Biochemist: The target is addiction module toxin RelE from Chryseobacterium koreense: MVKRIIIWDIEAGKNRKAILKYWRDRTKSVTYSKKLNLLFSNSVKRLVDFPFSGKKFDESEIRYIFVKDYLIFYKFSDSQIIILKIWDGKQVQENLDI

The starting nanobody, numbered sequentially along its chain, is: EVQLQASGGGLVQAGGSLRLSCAASRSLFELRGMGWYRQAPGKQRELVASIGNDGRAQYPDSVKGRFAISRDNAENTVYLQMNSLKPEDTAVYYCNTADRDGEDFWGQGTQVTVSS

Modelled complex:
């Protein structure tokens, strides 16, 4: 089977770095940030075989999955999974609850 | 933890059909898609079908048009209909899912043997 390759868009890469820095700074340790980074990587790798496992985002071809309190947005073709951005679902949830 | 129970394997002649089922211990809507993999002796597991929560499915070229995955949300069960079976389809078939934390869960395999 031809495997899709995973491409991290520049925005998603920036989101990932900022999230990991936030947890290193907040916890004064790399322990949780390393665990979270593995969760991001493993969850994205699963999309190669399960590209339809994410929920559809409105009318677009964009889908998302949850990893902890984060949403990872992606799209895909026959050859690629493109990771578009990582969004903090906690902030969205708090805004909806106000 | 998710428990998966796979069944429906057996011996069939080439050109024949089999239907596999995989029952999950949780609602399929709590899971990150359901899939079927197969593994022949000495080989790595390979995907043969996956289905998302909205019912859309994908297949590798080797089984496309011959295999169909479907889901029964009320029974938390997915099925793999295998038609036009070939000896090359002989393998142990496993169902797979993941939970919301991305942890993988595998059913016990069911043997499919296709005689020539």
């Amino acid at each position: 089977m031809v495997k899709r390759i995973i491409i991290w868009d520049i925005e998603a890469g920036k989101n990932r770095k900022a999230i990991l820095k936030y947890w290193r700074d907040r916890t004064k340790s790399v322990t949780y940030s390393k665990k979270l980074n593995l969760l991001f990587s493993n969850s994205v790798k699963r999309l190669v075989d399960f590209p339809f496992s994410g929920k559809k985002f409105d009318e677009s071809e964009i889908r998302y999955i949850f990893v902890k309190d984060y949403l990872i947005f992606y799209k895909f073709s026959d050859s690629q999974i493109i990771i578009l951005k990582i969004w903090d679902g906690k902030q969205v949830q708090e805004n909806l609850d106000i | 933890e998710v428990q998966l129970q796979a069944s429906g394997g057996g011996l069939v002649q080439a050109g024949g059909s089999l239907r596999l089922s995989c029952a999950a211990s949780r609602s399929l809507f709590e899971l990150r898609g359901m899939g079927w993999y197969r593994q022949a002796p000495g080989k790595q597991r390979e995907l043969v079908a996956s289905i998302g929560n909205d019912g859309r499915a994908q297949y590798p070229d080797s089984v496309k048009g011959r295999f169909a995955i479907s889901r029964d949300n009320a029974e938390n069960t997915v099925y793999l209909q295998m038609n036009s079976l070939k000896p090359e389809d002989t393998a142990v078939y496993y169902c797979n899912t993941a939970d919301r934390d991305g942890e993988d869960f595998w059913g016990q395999g069911t043997q499919v043997t296709v005689s020539s």

Structural biologist: All structures and outcomes here are computed predictions; no binding has been measured.

Biochemist: What happens with G52->N, R56->E and D101->Y in the nanobody?

Structural biologist: In CDR2, G52 grazes target F52, while R56 packs against it near the target's positive K56 and R63. D101, in CDR3, brushes target L39 and K68. Predicted binding is greatly reduced, and no reliable pose emerges. Any benefit from removing charge repulsion is apparently outweighed.

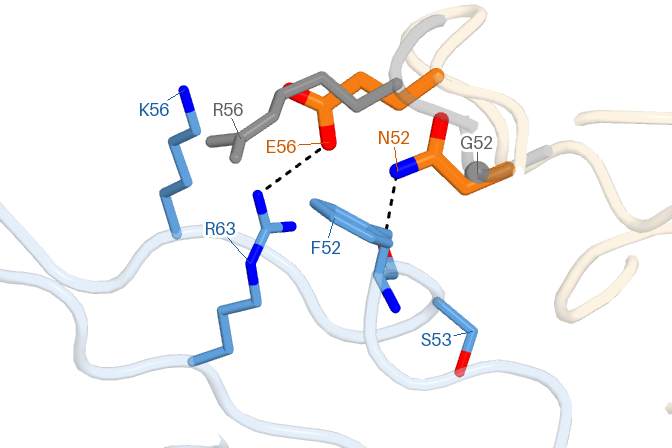
Binder R56->E and G52->N near target F52, K56 and R63, with old side chains gray, new ones orange and target residues blue. Only one of the repeated predictions is pictured each time, with dashes for its possible hydrogen bonds; the text counts only contacts that most of the models share.

Biochemist: And G52->T with N96->D?

Structural biologist: Besides G52, this changes CDR3's N96, which hydrogen-bonds to target R46. The calculation strongly disfavors it, leaving the placement uncertain. Aspartate could pair with arginine, but threonine may not fit where glycine sat.

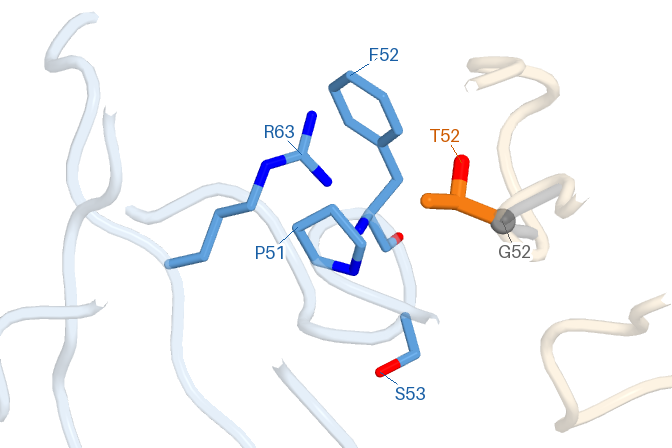
Binder G52->T, overlaid on the lead's pose, near target P51, F52 and S53.

Biochemist: How about asparagines: R32->N, G33->N and R56->N?

Structural biologist: In CDR1, R32 hydrogen-bonds to target S43 and the F66 backbone, and the backbones of R32 and G33 bond to target R46. The mutant is predicted to weaken binding sharply. N33 bonds to target R46 and packs on F50 and S53, and N56 keeps the contact with target F52. But N32 merely grazes target S53, so lost anchoring there may be the cost.

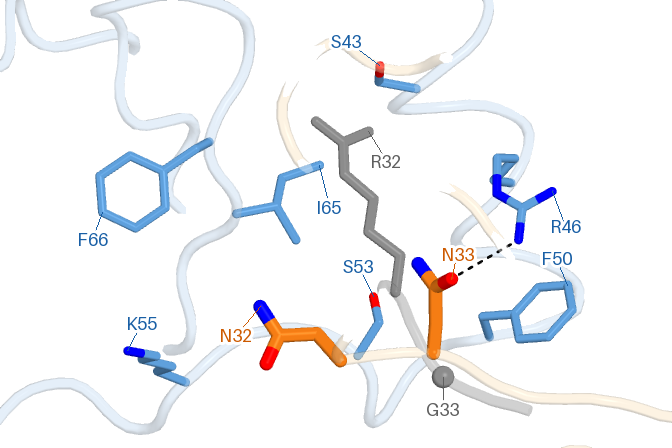
Binder R32->N and G33->N among target S43, R46, F50 and F66.

Biochemist: What about R32->I, N96->I and A98->E?

Structural biologist: All three original residues contact target R46, with CDR3's A98 packed against it. This is computed to be very unfavorable, with no dependable pose. Isoleucine side chains cannot hydrogen-bond, and glutamate may crowd the arginine.

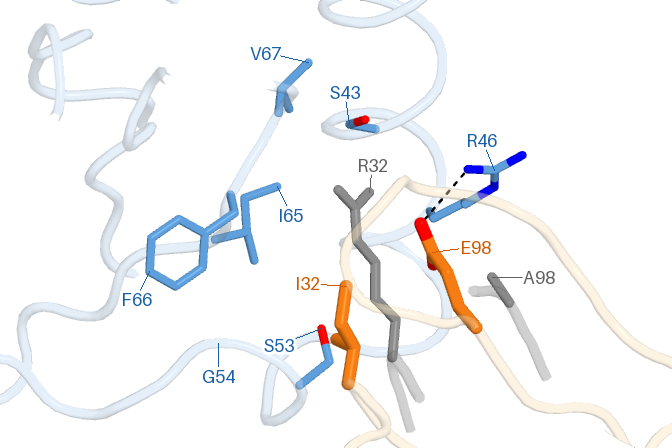
Binder R32->I and A98->E near target S43, R46 and F66.

Biochemist: Suppose CDR2 takes G52->L and R56->Y?

Structural biologist: Both positions meet target F52. Predicted binding falls steeply, and the complex is unresolved. Hydrophobic groups usually suit phenylalanine, but there may be no room for these.

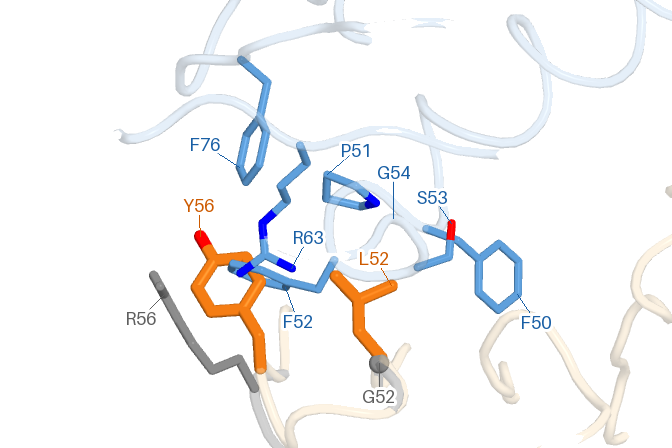
Binder R56->Y and G52->L, overlaid on the lead's pose, near target F52 and R63.

Biochemist: And R32->D, G35->Y and G52->P?

Structural biologist: R32 makes its hydrogen bonds, while G35, in CDR1, and G52 skim target F50 and F52, respectively. The mutant is heavily disfavored by the calculation and has no clear pose. Replacing both glycines could add too much bulk and stiffness.

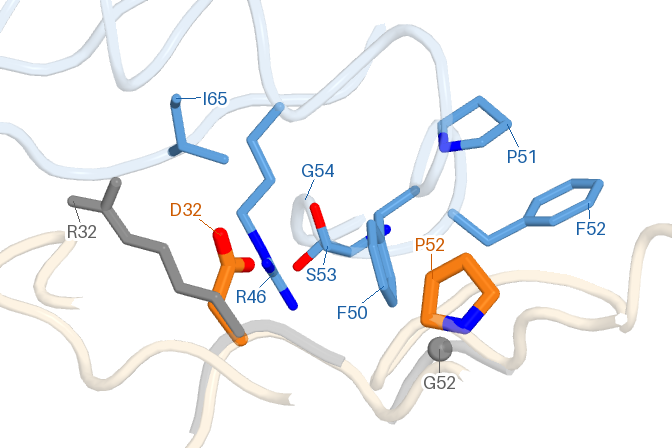
Binder R32->D and G52->P, overlaid on the lead's pose, near target R46, F50 and F52.

Biochemist: What do S50->H and D104->P do?

Structural biologist: CDR2's S50 bonds to the target's D49 backbone and packs on F50; CDR3's D104 forms a salt bridge with target R46. The pair is predicted to impair binding severely, with no trustworthy placement. Proline cannot keep that bridge, and histidine may be too large.

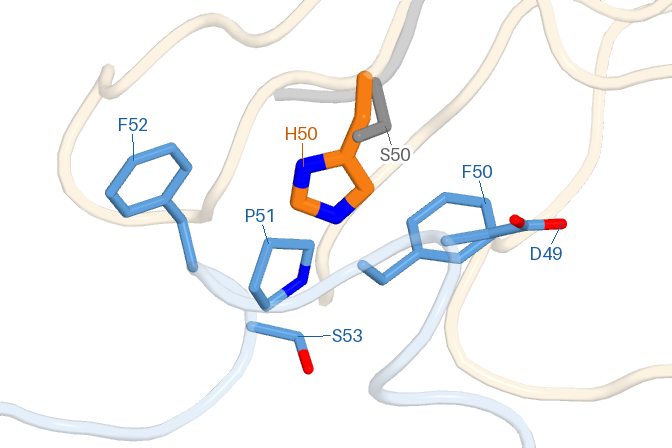
Binder S50->H, overlaid on the lead's pose, beside target D49 and F50.

Biochemist: How do G35->T and R100->Y fare?

Structural biologist: G35 only brushes target F50, as CDR3's R100 does target F66. Predicted binding is much reduced, and the pose is uncertain. Such light contacts don't explain the loss.

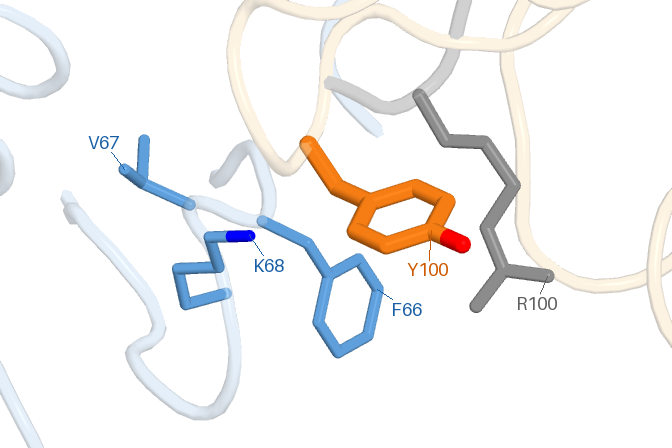
Binder R100->Y near target F66, V67 and K68.

Biochemist: What about G33->N, R56->Y and Q58->F?

Structural biologist: G33 holds target R46 and R56 rests on target F52. CDR2's Q58 hydrogen-bonds to target R4 and the D49 backbone, and packs on P51. The result is computed to be highly unfavorable, without a settled pose. Two new rings might overcrowd CDR2.

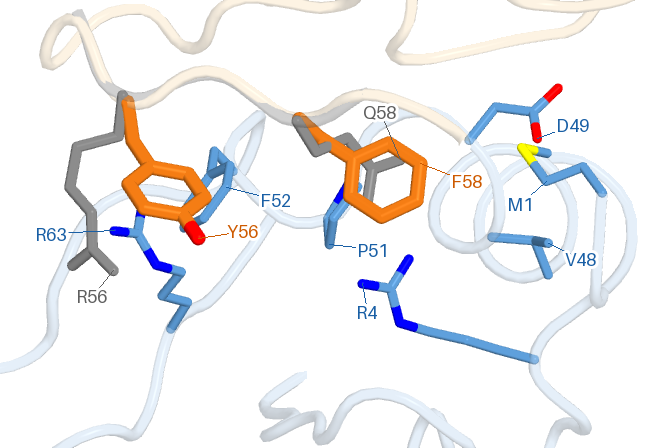
Binder Q58->F and R56->Y, overlaid on the lead's pose, near target R4, D49, P51 and F52.

Biochemist: And M34->V with D104->E?

Structural biologist: CDR1's M34 grazes target F50, and D104 pairs with target R46. Predicted binding is improved, so this mutant becomes the current lead. V34 and E104 keep those same contacts. Glutamate's reach may suit the salt bridge, or valine may steady the loop; the contacts don't say which.

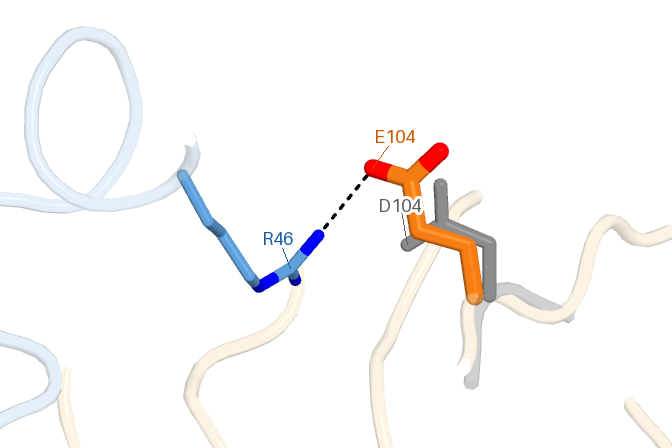
Binder D104->E beside target R46.

Biochemist: On that lead, what about D54->Y, A57->F and T97->E?

Structural biologist: In CDR2, D54 forms a salt bridge with target R63 and A57 skims target F52. CDR3's T97 brushes target R46. The calculation strongly disfavors this mutant and finds no reliable pose. Losing the salt bridge plausibly contributes.

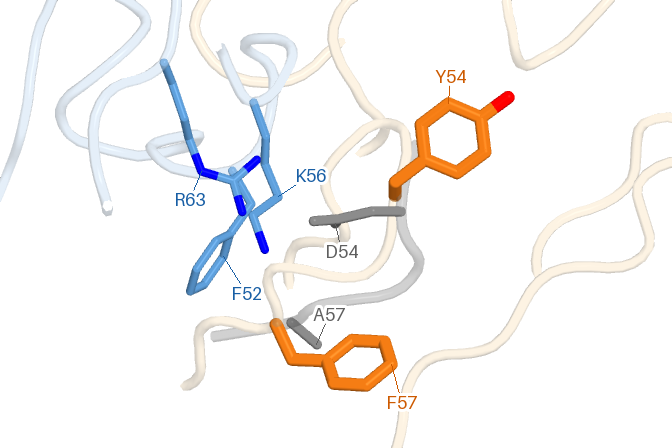
Binder D54->Y and A57->F, overlaid on the lead's pose, near target F52, K56 and R63.

Biochemist: How about R32->H, G35->V and R100->L?

Structural biologist: R32 bonds to target S43, R46 and F66, and in this lead packs on I65. G35 and R100 lightly touch target F50 and F66, respectively. Predicted binding is essentially unchanged, and the lead stays. H32 loses the bond to target S43 but keeps the other contacts. H32 and L100 pack on target F66, V35 on target F50, and CDR3 gains backbone bonds to target K68. These gains may be offset as binder Y37, L47 and S50 lose contacts with target D49 and F50.

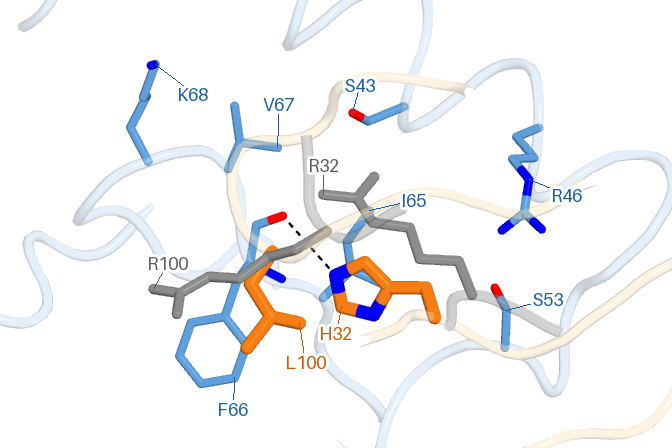
Binder R32->H and R100->L near target I65, F66 and K68.

Biochemist: And V34->P, G52->R and A98->E?

Structural biologist: V34 grazes target F50, G52 skims target F52 and S53, and A98 packs on target R46. They are predicted to weaken binding drastically, leaving the pose undefined. Proline may distort the backbone, while long side chains may crowd the other sites.

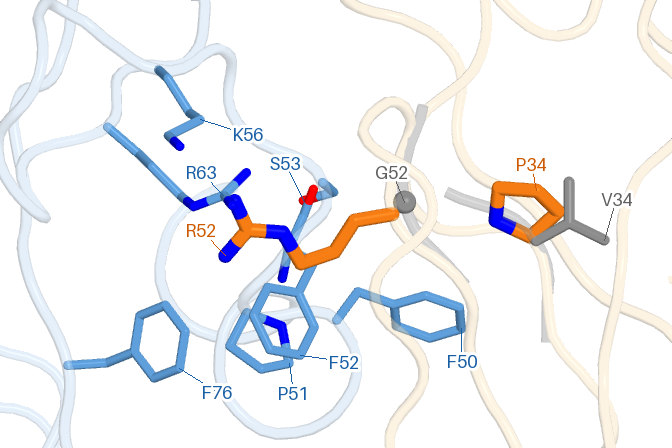
Binder G52->R and V34->P, overlaid on the lead's pose, near target F50, F52 and S53.

Biochemist: What about G52->F with N53->I?

Structural biologist: These CDR2 neighbors just reach target F52. Predicted binding drops greatly, with no convincing placement. Every G52 replacement so far accompanies a large loss, suggesting glycine's size or flexibility matters, though none is tested alone.

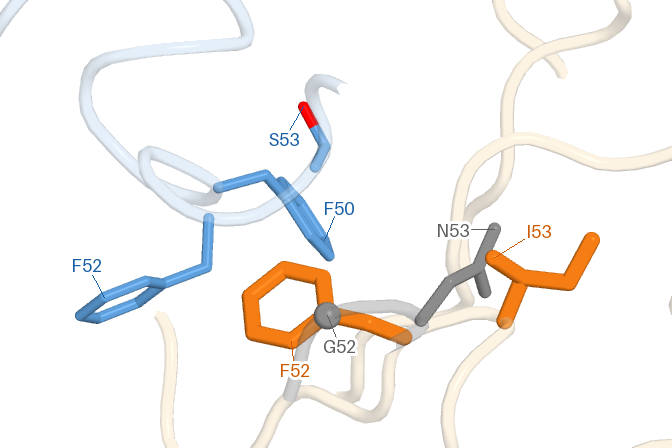
Binder G52->F and N53->I near target F50, F52 and S53.

Biochemist: How do R56->I, Q58->K and A98->D fare?

Structural biologist: R56 rests on target F52, Q58 bonds to target R4 and D49, and A98 lies against target R46. The combination is computed to be very unfavorable, with no firm pose. Lysine may repel target R4, and an acid at binder position 98 again accompanies a loss.

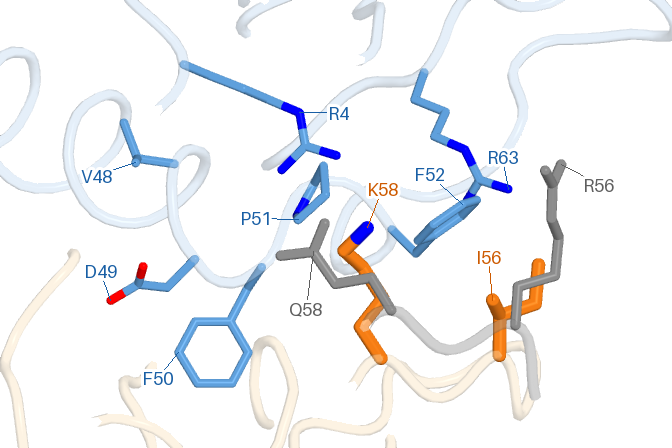
Binder Q58->K and R56->I near target R4, D49, F52 and R63.

Biochemist: And R32->Q, N53->Y and Q58->I?

Structural biologist: R32 contacts target S43, R46, I65 and F66; N53 grazes target F52; Q58 contacts target R4, D49 and P51. This mutant is predicted to strengthen binding greatly and becomes the current lead. Q32 drops target S43 but keeps the rest and adds packing on F66. Y53 packs on target K55, and I58 trades hydrogen bonds for packing on target D49, P51 and F52. Binder R100 and D101 gain backbone bonds to target K68, although R100 nears the like-charged target K55. Broader nonpolar contact probably helps, but no single replacement can be credited.

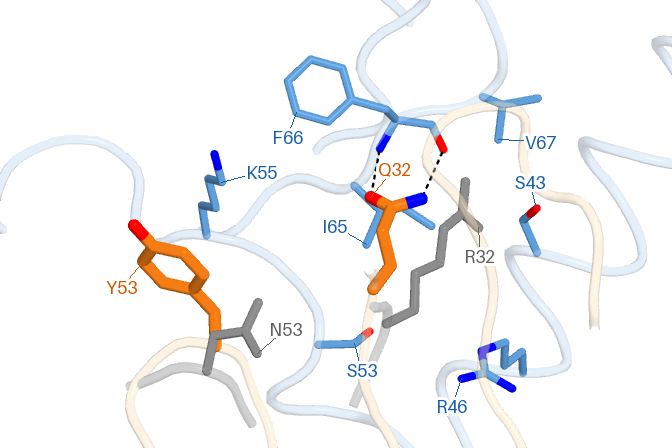
Binder R32->Q and N53->Y near target R46, K55, I65 and F66.

Biochemist: What do G35->R and A57->R do to that lead?

Structural biologist: G35 brushes target F50, and A57 target F52. Predicted binding is sharply reduced. R57 finds no steady partner, while R35 sits near target R46. Binder G102 gains a backbone bond to that arginine, but Q32 and G33 lose theirs, and binder Y37 loses its bond to target D49. Charge repulsion probably disrupts this region.

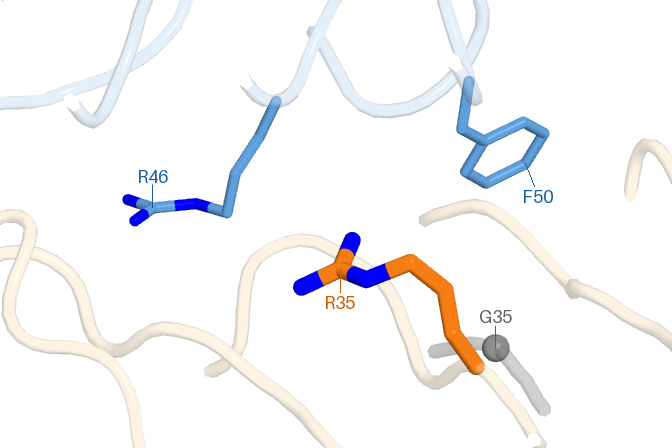
Binder G35->R beside target R46 and F50.

Biochemist: Which design comes out best?

Structural biologist: The one carrying R32->Q, M34->V, N53->Y, Q58->I and D104->E, with a confidently modelled interface and far better predicted binding than the start: EVQLQASGGGLVQAGGSLRLSCAASRSLFELQGVGWYRQAPGKQRELVASIGYDGRAIYPDSVKGRFAISRDNAENTVYLQMNSLKPEDTAVYYCNTADRDGEEFWGQGTQVTVSS

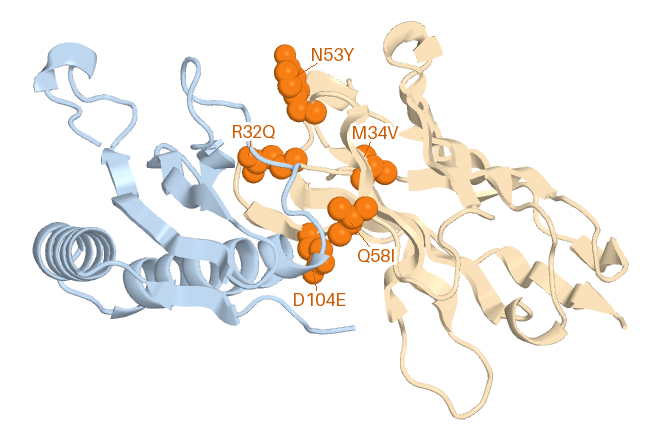
The final complex, with the target pale blue, the binder pale orange and side chains differing from the start as orange spheres.

Biochemist: So what does this target want from a binder?

Structural biologist: The predictions favor surrounding target R46 with backbone bonds from binder positions 32 and 33, polar N96, small A98 and an acid at 104. The target's D49 to F52 stretch takes hydrogen bonds and packing from binder Y37 and S50, plus nonpolar contact from L47, I58 and R56's long side chain. They also favor binder D54 opposite target R63, tyrosine at 53 against target K55, and CDR3 backbone pairing with target K68. Glutamine or histidine at binder 32 can cover target I65 and F66.

With the caveat that replacements always come in groups, the calculations argue against replacing binder G33, G52 or R56, putting acids at 98, or bringing positive charge near target R46.